Nanobody design notes: acylphosphatase from Roseibium sp.

The target is an acylphosphatase from Roseibium sp., a small enzyme of a family that splits acyl phosphates. The binder is a nanobody, a single antibody domain that reaches its target mainly through three loops: CDR1, CDR2 and CDR3. Structures and outcomes here are all computed by a prediction model, and no experiment has tested them. Residues are numbered sequentially along each chain as shown.

Target sequence: MSEITTVHVVVEGRVQGVGYRGWCADAAVERRLSGWVRNLKSGAVEAIFSGPSDTVSDMLEHLWRGPAFARVRAVKPTPSDKVLTGEFEIRESA

Starting design: QVQLVESGGGLVQVGGSLRLSCVVSGSNLSNDFVGWYRQAPGKRREMVADILGENLLLYAGSVKGRFTISRDNAKKTSYLQMNNVKPEDTGVYYCRLVGRPVYWGQGTQVTVSS

Computed backbone of the complex, before any changes:
């Protein structure tokens, strides 16, 4: 039984207006992760992922790639005590 | 050119310890994800341990409590301390640096014997 890990992440770079949230949500759904993704006023993308630790690690590494026109400069994860369940969501910008 | 060179592999008895090192040249470790992966014969490469960002450490369940990943950014080196090794730990261990792009080392063989 894999331990459930939740990680909050901020992605910086040319990551808004390039389809990043949709790309991110598709990747998370493919991996059966729970959580959400949204744009921030800073120009960054914010996300939370819950799932098995190896799956979350794989997702975080995948965030460096982004969709074709994205230019990811940094992926900044931090641990979270939350446990999210259910379908992965795209949330309103903040 | 970025290069990753693993060392420290070899033969180790069940219950023993090994320390693997990965020296990075041509880049720094600062903001990149640094990890160790392994591959046993006939199996796909699997995550062992990752350092994600400044201080988020993730471990495969099979090694949690037995292995410790660390890094020394001044020495441009990542370490994997393997304690209480088991036969299923046998495989080729690869250092991985994730950023833009992803880099792999050539691997170092670890063989656990009884």
């Amino acid at each position: 039984m894999s331990e459930i890990t939740t990680v909050h992440v901020v992605v910086e770079g040319r990551v808004q207006g390039v389809g990043y949230r949709g790309w991110c949500a598709d990747a998370a759904v493919e991996r059966r992760l729970s959580g959400w993704v949204r744009n921030l006023k800073s120009g960054a993308v914010e996300a939370i992922f819950s799932g098995p630790s190896d799956t979350v690690s794989d997702m975080l590494e995948h965030l460096w790639r982004g969709p074709a026109f994205a230019r990811v400069r940094a992926v900044k994860p931090t641990p979270s005590d939350k446990v999210l369940t259910g379908e992965f969501e795209i949330r309103e910008s903040a | 050119q970025v290069q990753l060179v693993e060392s420290g592999g070899g033969l180790v008895q069940v219950g023993g310890s090994l320390r693997l090192s990965c020296v990075v040249s041509g880049s720094n470790l600062s903001n990149d994800f640094v990890g160790w992966y392994r591959q046993a014969p006939g199996k796909r490469r699997e995550m062992v341990a990752d350092i994600l960002g400044e201080n988020l450490l993730l471990y495969a369940g099979s090694v949690k409590g037995r292995f410790t990943i660390s890094r020394d950014n001044a020495k441009k080196t990542s370490y994997l301390q393997m304690n209480n090794v088991k036969p299923e730990d046998t495989g080729v261990y690869y250092c991985r640096l994730v950023g833009r792009p992803v880099y792999w080392g050539q691997g170092t063989q670890v063989t656990v014997s009884s």

The starting design is modelled against a target helix running from Ser53 to Trp64 and a neighboring strand from Val75 to Pro79, with Thr5, Val7 and the loop residue Glu3 at the edge. From CDR1, binder Phe33 rests on target Leu60, Glu61, Trp64, Val75 and Pro77. From CDR2, Leu52 and Leu58 sit against Ser57, Leu56 covers Val7, Pro77 and Pro79, and the backbone of Tyr59 hydrogen-bonds to Ser53. Asp50 hydrogen-bonds to Ser57 but lies near the like-charged Glu61. From CDR3, Arg96 forms a salt bridge with Glu61, Val98 lies against Glu61 and Trp64, and Arg100 sits near target Arg71, another positive charge. In the framework, Tyr37 hydrogen-bonds to Glu61, Met47 touches Asp54, and Lys64 pairs with Glu3.

Each trial below changes one or two binder residues in the current lead, which at first is the starting design.

Trial 1. In the Gly53→Asp, Arg100→Gln variant, the bond with the target is predicted to be about as strong as in the current lead, which stays in place. Residue 53, in CDR2, only grazes target Pro77, as glycine or as aspartate. In CDR3, Arg100 sits near the like charge of Arg71, while Gln100 lies against Trp64. Leu52 loses its contact with Ser57. Perhaps the relief from removing a like charge is offset by that loss, but the pair cannot be separated.

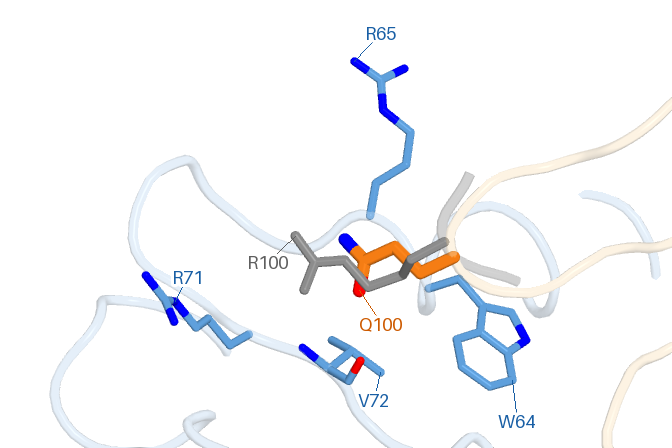
Arg100→Gln, with the old side chain in gray, the new one in orange and target residues Trp64, Arg65, Arg71 and Val72 in blue. Throughout, dashed lines are the polar contacts of just the one model drawn; the text counts only contacts that most of the models share.

Trial 2. Owing to Val98→Arg, the complex is predicted to weaken, and the current lead is kept. Val98, in CDR3, is a small greasy residue lying against target Glu61 and Trp64. The model does not settle on a position for Arg98, so no new contact can be read. A likely reason is that a long, charged side chain suits this spot less well than a compact greasy one, even with Glu61 nearby.

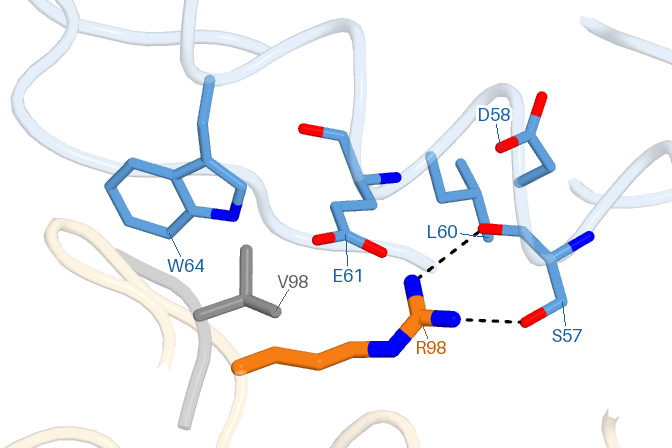
Val98→Arg near target residues Ser57, Asp58, Leu60, Glu61 and Trp64.

Trial 3. For binding to the target, Phe33→Tyr with Leu58→Ile is predicted to be detrimental, so the current lead does not change. Phe33 in CDR1 covers Leu60, Glu61, Trp64, Val75 and Pro77, and Leu58 in CDR2 touches Ser57. Neither replacement is placed reliably. Tyrosine adds a polar hydroxyl to a mostly greasy contact, which may cost something, but the change at 58 could equally be responsible.

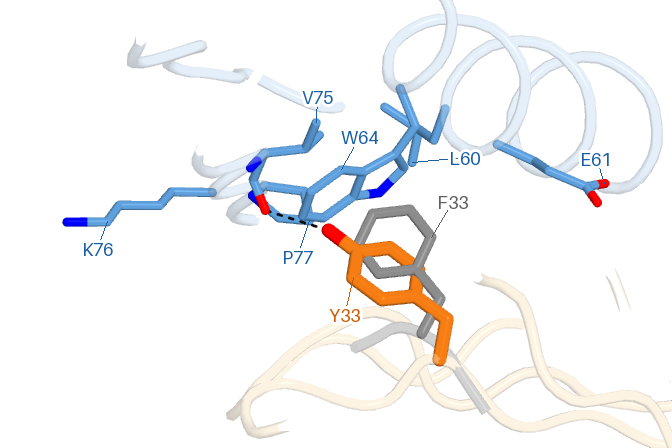
Phe33→Tyr near target residues Leu60, Glu61, Trp64, Val75, Lys76 and Pro77.

Trial 4. The affinity of the Arg96→His, Gly99→Phe variant, set against the current lead, is predicted to come out about even, and the lead stays. In CDR3, Arg96 holds Glu61 through a salt bridge; His96 keeps hold of the same residue with a hydrogen bond and side-chain contact. Residue 99 only brushes Trp64, before and after. The retained polar link to Glu61 may explain why little changes, though Phe99 could also contribute.

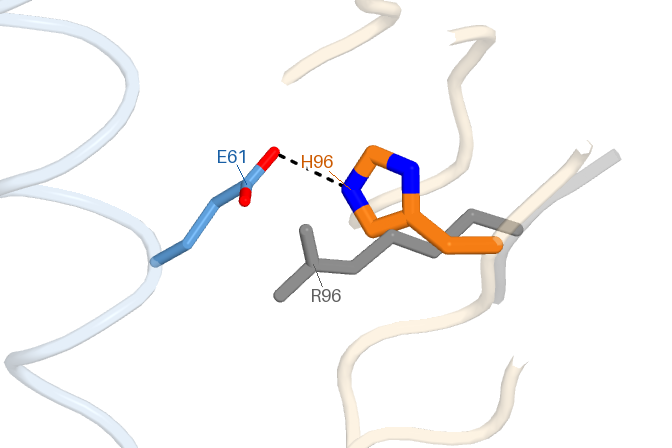
Arg96→His beside target residue Glu61.

Trial 5. For Arg96→Thr, the model expects binding to fall, and the mutation is not carried forward. The current lead still has Arg96 in its salt bridge with target Glu61. Thr96 is short and uncharged, and its position is uncertain. Here the mutation stands alone, so the drop belongs to residue 96; the likely reason is the loss of the positive charge facing Glu61.

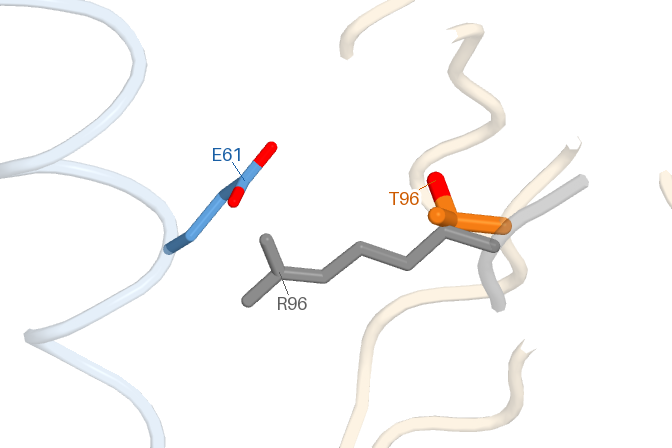
Arg96→Thr beside target residue Glu61.

Trial 6. In the Leu56→Phe, Arg96→Pro variant, the bond with the target is predicted to be weaker than in the current lead, which remains. Leu56, in CDR2, covers Val7, Pro77 and Pro79, while Arg96 bridges to Glu61. Neither new side chain has a dependable position. Proline carries no charge to offer Glu61, which probably hurts, but the bulkier Phe56 may share the blame.

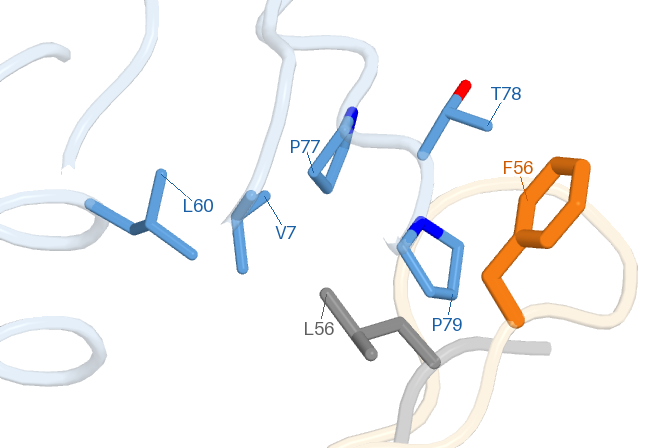
Leu56→Phe near target residues Val7, Leu60, Pro77, Thr78 and Pro79.

Trial 7. Owing to Leu52→Val and Leu58→Tyr together, the complex is predicted to weaken greatly, and the current lead stands. Both leucines are in CDR2 and both lie against target Ser57. The model places neither replacement with confidence. Valine is smaller than leucine and tyrosine is larger and more polar, so a poorer fit around Ser57 is plausible; which mutation matters more is unknown.

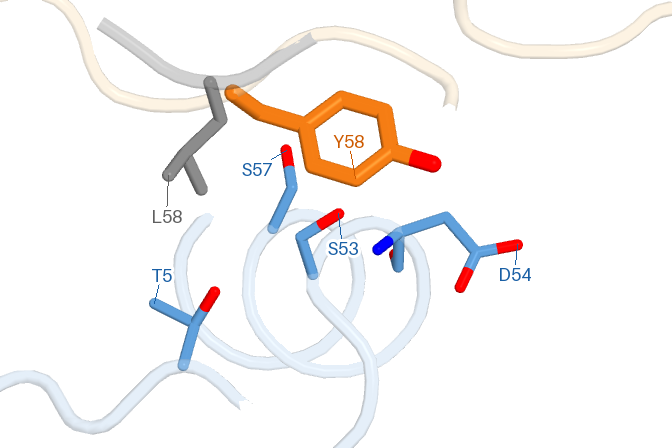
Leu58→Tyr, laid onto the earlier design's pose, near target residues Thr5, Ser53, Asp54 and Ser57.

Trial 8. For binding to the target, Phe33→Leu with Gly99→Leu is predicted to be detrimental, and neither is kept. Phe33 is the broad CDR1 contact over Leu60, Glu61, Trp64, Val75 and Pro77; Gly99 in CDR3 just reaches Trp64. Both new leucines lack a settled position. Leu33 stays greasy but gives up the aromatic ring, which may reduce coverage, although the added bulk at 99 is an equally open explanation.

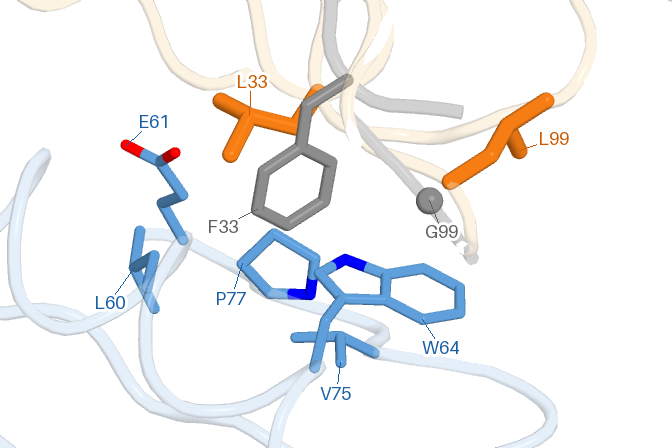
Phe33→Leu and Gly99→Leu near target residues Leu60, Glu61, Trp64, Val75 and Pro77.

Trial 9. The affinity of the Leu52→Phe variant, set against the current lead, is predicted to come out far ahead, and this variant becomes the current lead. In CDR2, Leu52 touches only Ser57, whereas Phe52 reaches Ser57, Leu60 and Pro77. Phe33 gives up Leu60 and Glu61, and Asp50 no longer sits close to the like charge of Glu61. The larger aromatic side chain probably helps by covering more greasy surface.

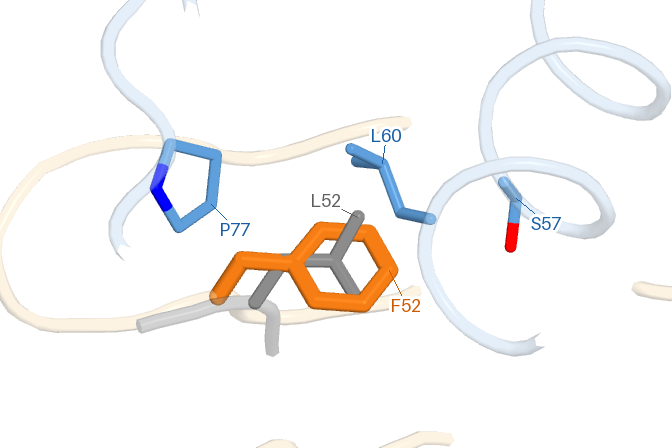
Leu52→Phe near target residues Ser57, Leu60 and Pro77.

Trial 10. For Leu56→Lys with Tyr59→Lys, the model expects binding to fall sharply, so the current lead is unchanged. Leu56 covers Val7, Pro77 and Pro79, and Tyr59, also in CDR2, comes only lightly near Ser53. Neither lysine is placed with confidence. A charged side chain is a poor match for the greasy surface under residue 56, a likely part of the cost, but the two mutations are not separated.

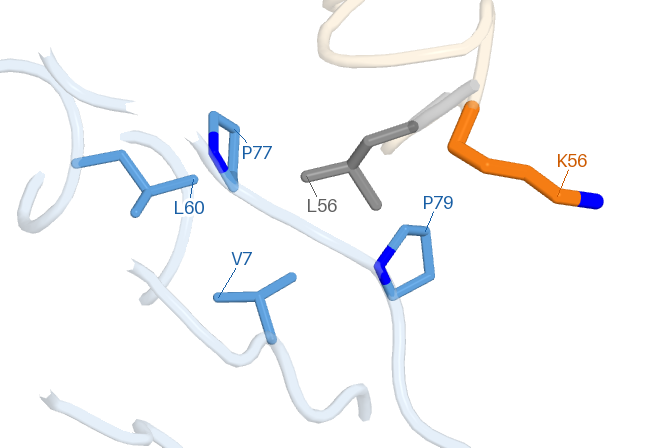
Leu56→Lys near target residues Val7, Leu60, Pro77 and Pro79.

Trial 11. In the Arg96→Lys, Arg100→Pro variant, the bond with the target is predicted to be stronger than in the current lead, and both mutations are carried forward. Lys96 keeps the salt bridge with Glu61, and Pro100 rests on Trp64 as Arg100 does in the previous lead. Phe33 regains Leu60 and Glu61. Proline is less polar than arginine and may suit Trp64 better, but the gain belongs to the pair.

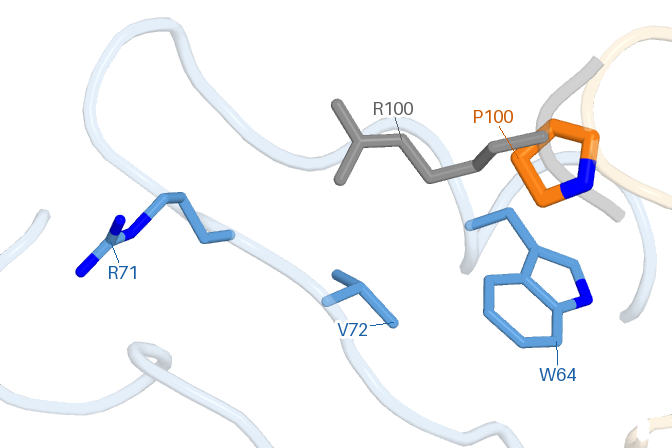
Arg100→Pro near target residues Trp64, Arg71 and Val72.

Trial 12. Owing to Tyr59→Pro, the complex is predicted to weaken greatly, and the current lead stays. Tyr59 only grazes target Ser53; in the variant, the backbone of Pro59 hydrogen-bonds to Ser53. Elsewhere, Lys64 loses its contact with Glu3. The contacts do not account for so large a drop. Proline lacks the big aromatic side chain of tyrosine and stiffens the backbone, either of which might disturb the loop.

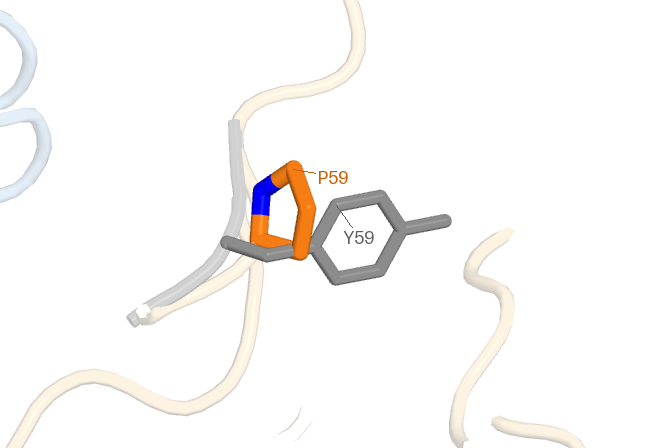
Tyr59→Pro, with no target residue close enough to be drawn.

Trial 13. For binding to the target, Asn31→Gly with Asn55→Thr is predicted to be neutral, and the current lead is retained. Residue 31, in CDR1, has no lasting contact with the target in either form. Residue 55, in CDR2, skims Pro77, Thr78 and Pro79 both as asparagine and as threonine. With so little altered at the interface, an even result is unsurprising.

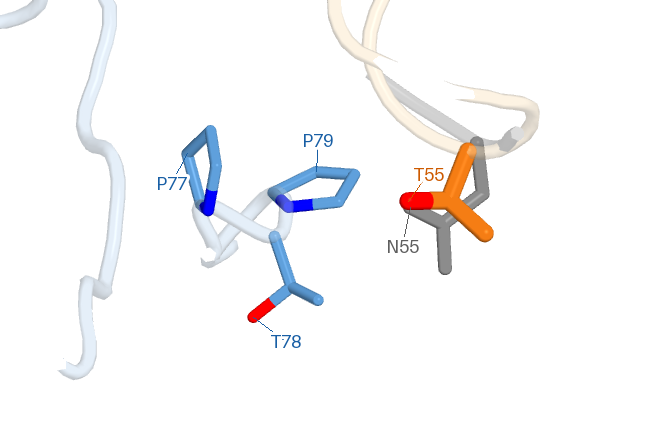
Asn55→Thr near target residues Pro77, Thr78 and Pro79.

Trial 14. The affinity of the Phe33→Ile, Pro101→Gly variant, set against the current lead, is predicted to come out ahead, and the variant takes over as the current lead. Ile33 keeps only Leu60 out of the broad contact made by Phe33, and residue 101, in CDR3, has no steady contact in either form. Phe52 gives up Ser57 and Leu60 but gains Lys76 while staying on Pro77. Asn55 now rests on Pro79, and the Tyr59 backbone bonds to Ser53. The smaller Ile33 may leave room for this rearrangement, though Gly101 could matter too.

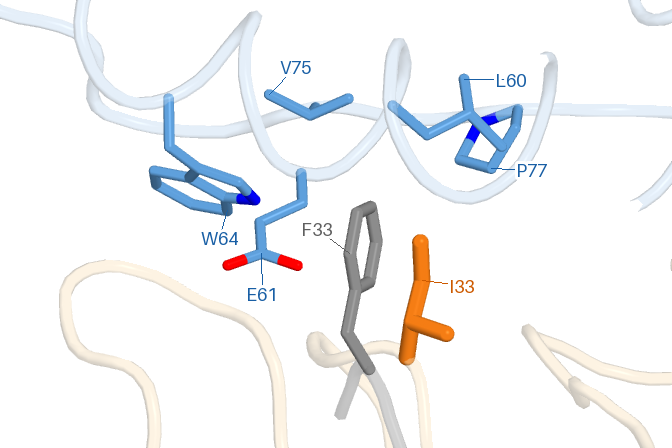
Phe33→Ile near target residues Leu60, Glu61, Trp64, Val75 and Pro77.

Trial 15. For Leu56→Ile, the model expects binding to fall sharply, and the current lead is kept. Ile56 retains Val7, Pro77 and Pro79 and even adds Thr78, so its own contacts do not explain the drop. Around it, Met47 loses Ser53, the Tyr59 backbone loses its bond to Ser53, Val102 leaves Glu61, and Asp50 returns close to the like charge of Glu61. Ile33 gains Glu61 and Leu58 gains Ser53. Isoleucine matches leucine in size but branches differently, which may be enough to unsettle the neighbors.

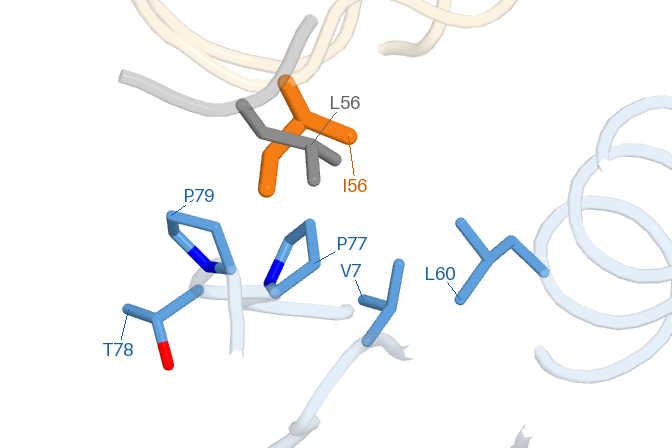
Leu56→Ile near target residues Val7, Leu60, Pro77, Thr78 and Pro79.

Trial 16. In the Leu56→Phe, Leu58→Ser variant, the bond with the target is predicted to be much weaker than in the current lead, which holds its place. Leu56 covers Val7, Pro77 and Pro79, and Leu58 lies against Thr5 and Ser57. Neither replacement has a reliable position. Serine is small and polar, so it probably gives up the greasy cover of Leu58, while Phe56 adds bulk; their shares cannot be told apart.

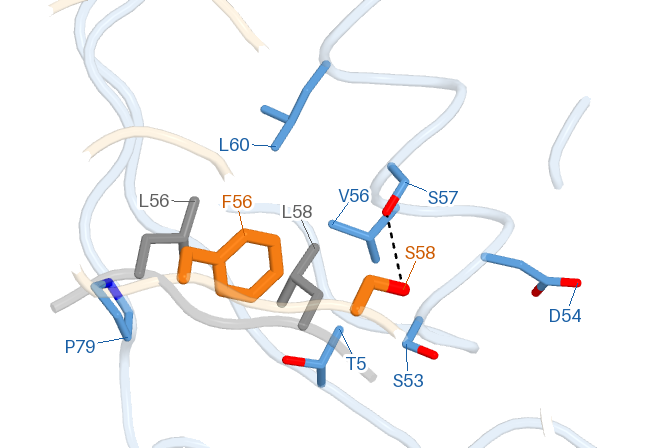
Leu56→Phe and Leu58→Ser near target residues Thr5, Ser53, Asp54, Val56, Ser57, Leu60 and Pro79.

Trial 17. Owing to Lys96→Asn and Gly99→Val together, the complex is predicted to weaken greatly, and neither mutation is kept. Lys96 forms the salt bridge with Glu61, while Gly99 only skirts Trp64. The model gives no trustworthy position for Asn96 or Val99. Asparagine is polar but uncharged, so losing the charge pair is a likely cause, with Val99 a possible contributor.

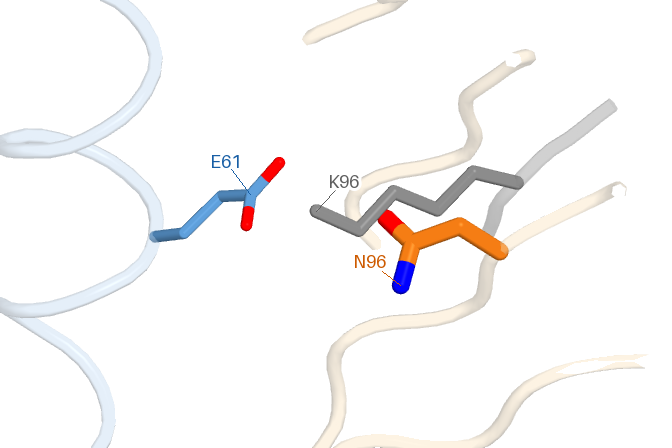
Lys96→Asn beside target residue Glu61.

Trial 18. For binding to the target, Phe52→Gly with Asn55→Arg is predicted to be roughly neutral, and the current lead stays. Phe52 lies on Lys76 and Pro77; Gly52 has no side chain and makes no steady contact. Arg55 rests on Pro79 as Asn55 does, and Leu56 loses Pro79. The contacts alone would suggest a loss. The longer Arg55 may compensate, but nothing here isolates it.

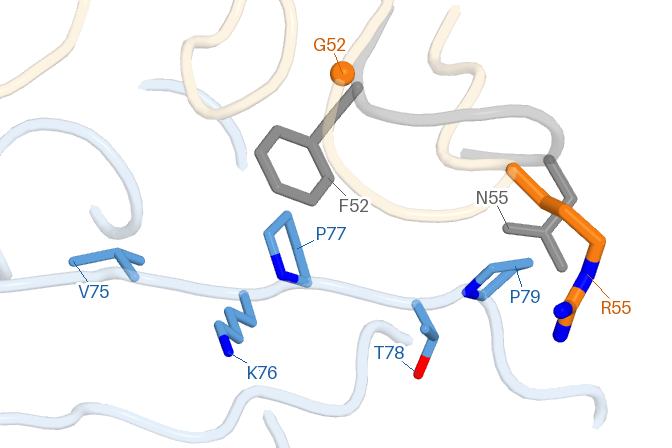
Phe52→Gly and Asn55→Arg near target residues Val75, Lys76, Pro77, Thr78 and Pro79.

Trial 19. The affinity of the Asn28→Asp variant, set against the current lead, is predicted to come out about even, so the lead does not change. Residue 28, in CDR1, has no steady contact with the target as asparagine or as aspartate. The added negative charge apparently lies too far from the interface to matter much.

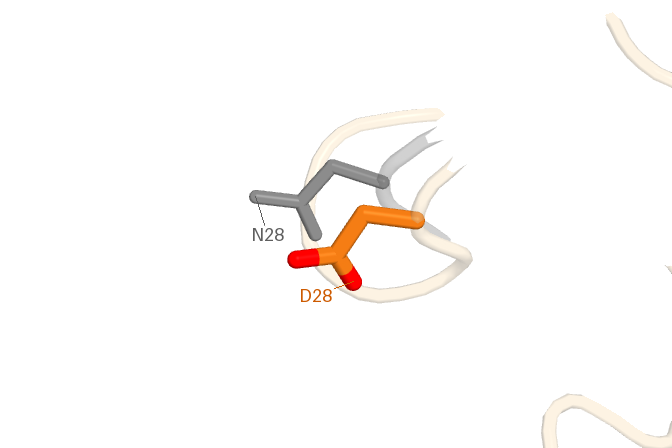
Asn28→Asp, with no target residue close enough to be drawn.

The overall best is therefore the variant from trial 14. It carries Phe33→Ile, Leu52→Phe, Arg96→Lys, Arg100→Pro and Pro101→Gly, and is predicted to bind far more strongly than the starting design.

Final design: QVQLVESGGGLVQVGGSLRLSCVVSGSNLSNDIVGWYRQAPGKRREMVADIFGENLLLYAGSVKGRFTISRDNAKKTSYLQMNNVKPEDTGVYYCKLVGPGVYWGQGTQVTVSS

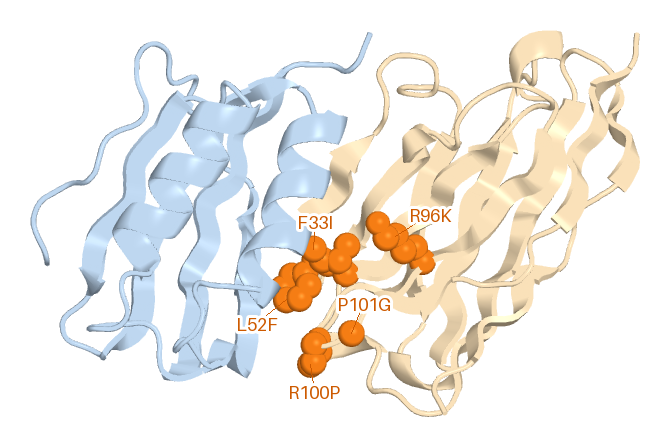
The whole final complex, with the target in pale blue, the binder in pale orange and the side chains that differ from the start as orange spheres.

What this target wants from a binder

The predictions favor a positive charge at binder position 96, facing target Glu61. Arginine and lysine both form the salt bridge. Histidine holds level alongside Phe99, threonine alone is worse, and proline and asparagine appear only in weaker pairs.

Position 56 favors leucine over Val7, Pro77 and Pro79. Isoleucine alone is much worse, and phenylalanine and lysine occur only in losing pairs. Leucine at 58 also looks worth keeping, but it is never tested by itself. Tyrosine is favored at 59, where proline alone costs a great deal.

At 52, a large aromatic residue gives a large predicted gain over leucine. It may not be indispensable, since glycine paired with Arg55 holds level in the later lead. At 98, a small greasy residue is favored over arginine beside Glu61 and Trp64.

Some lessons stay tied to pairs. Isoleucine at 33 succeeds with Gly101, and proline at 100 with Lys96. Position 28 tolerates a change on its own, while 31, 53 and 55 do so only within pairs. Lys64 beside Glu3 and Asp50 beside Ser57 are never mutated, so their contacts are reasonable to keep but untested.

The main things to avoid are removing the positive charge at 96, putting charge on the greasy surfaces under 56 and 98, and assuming that a similar side chain, or a preserved contact, guarantees an equal result.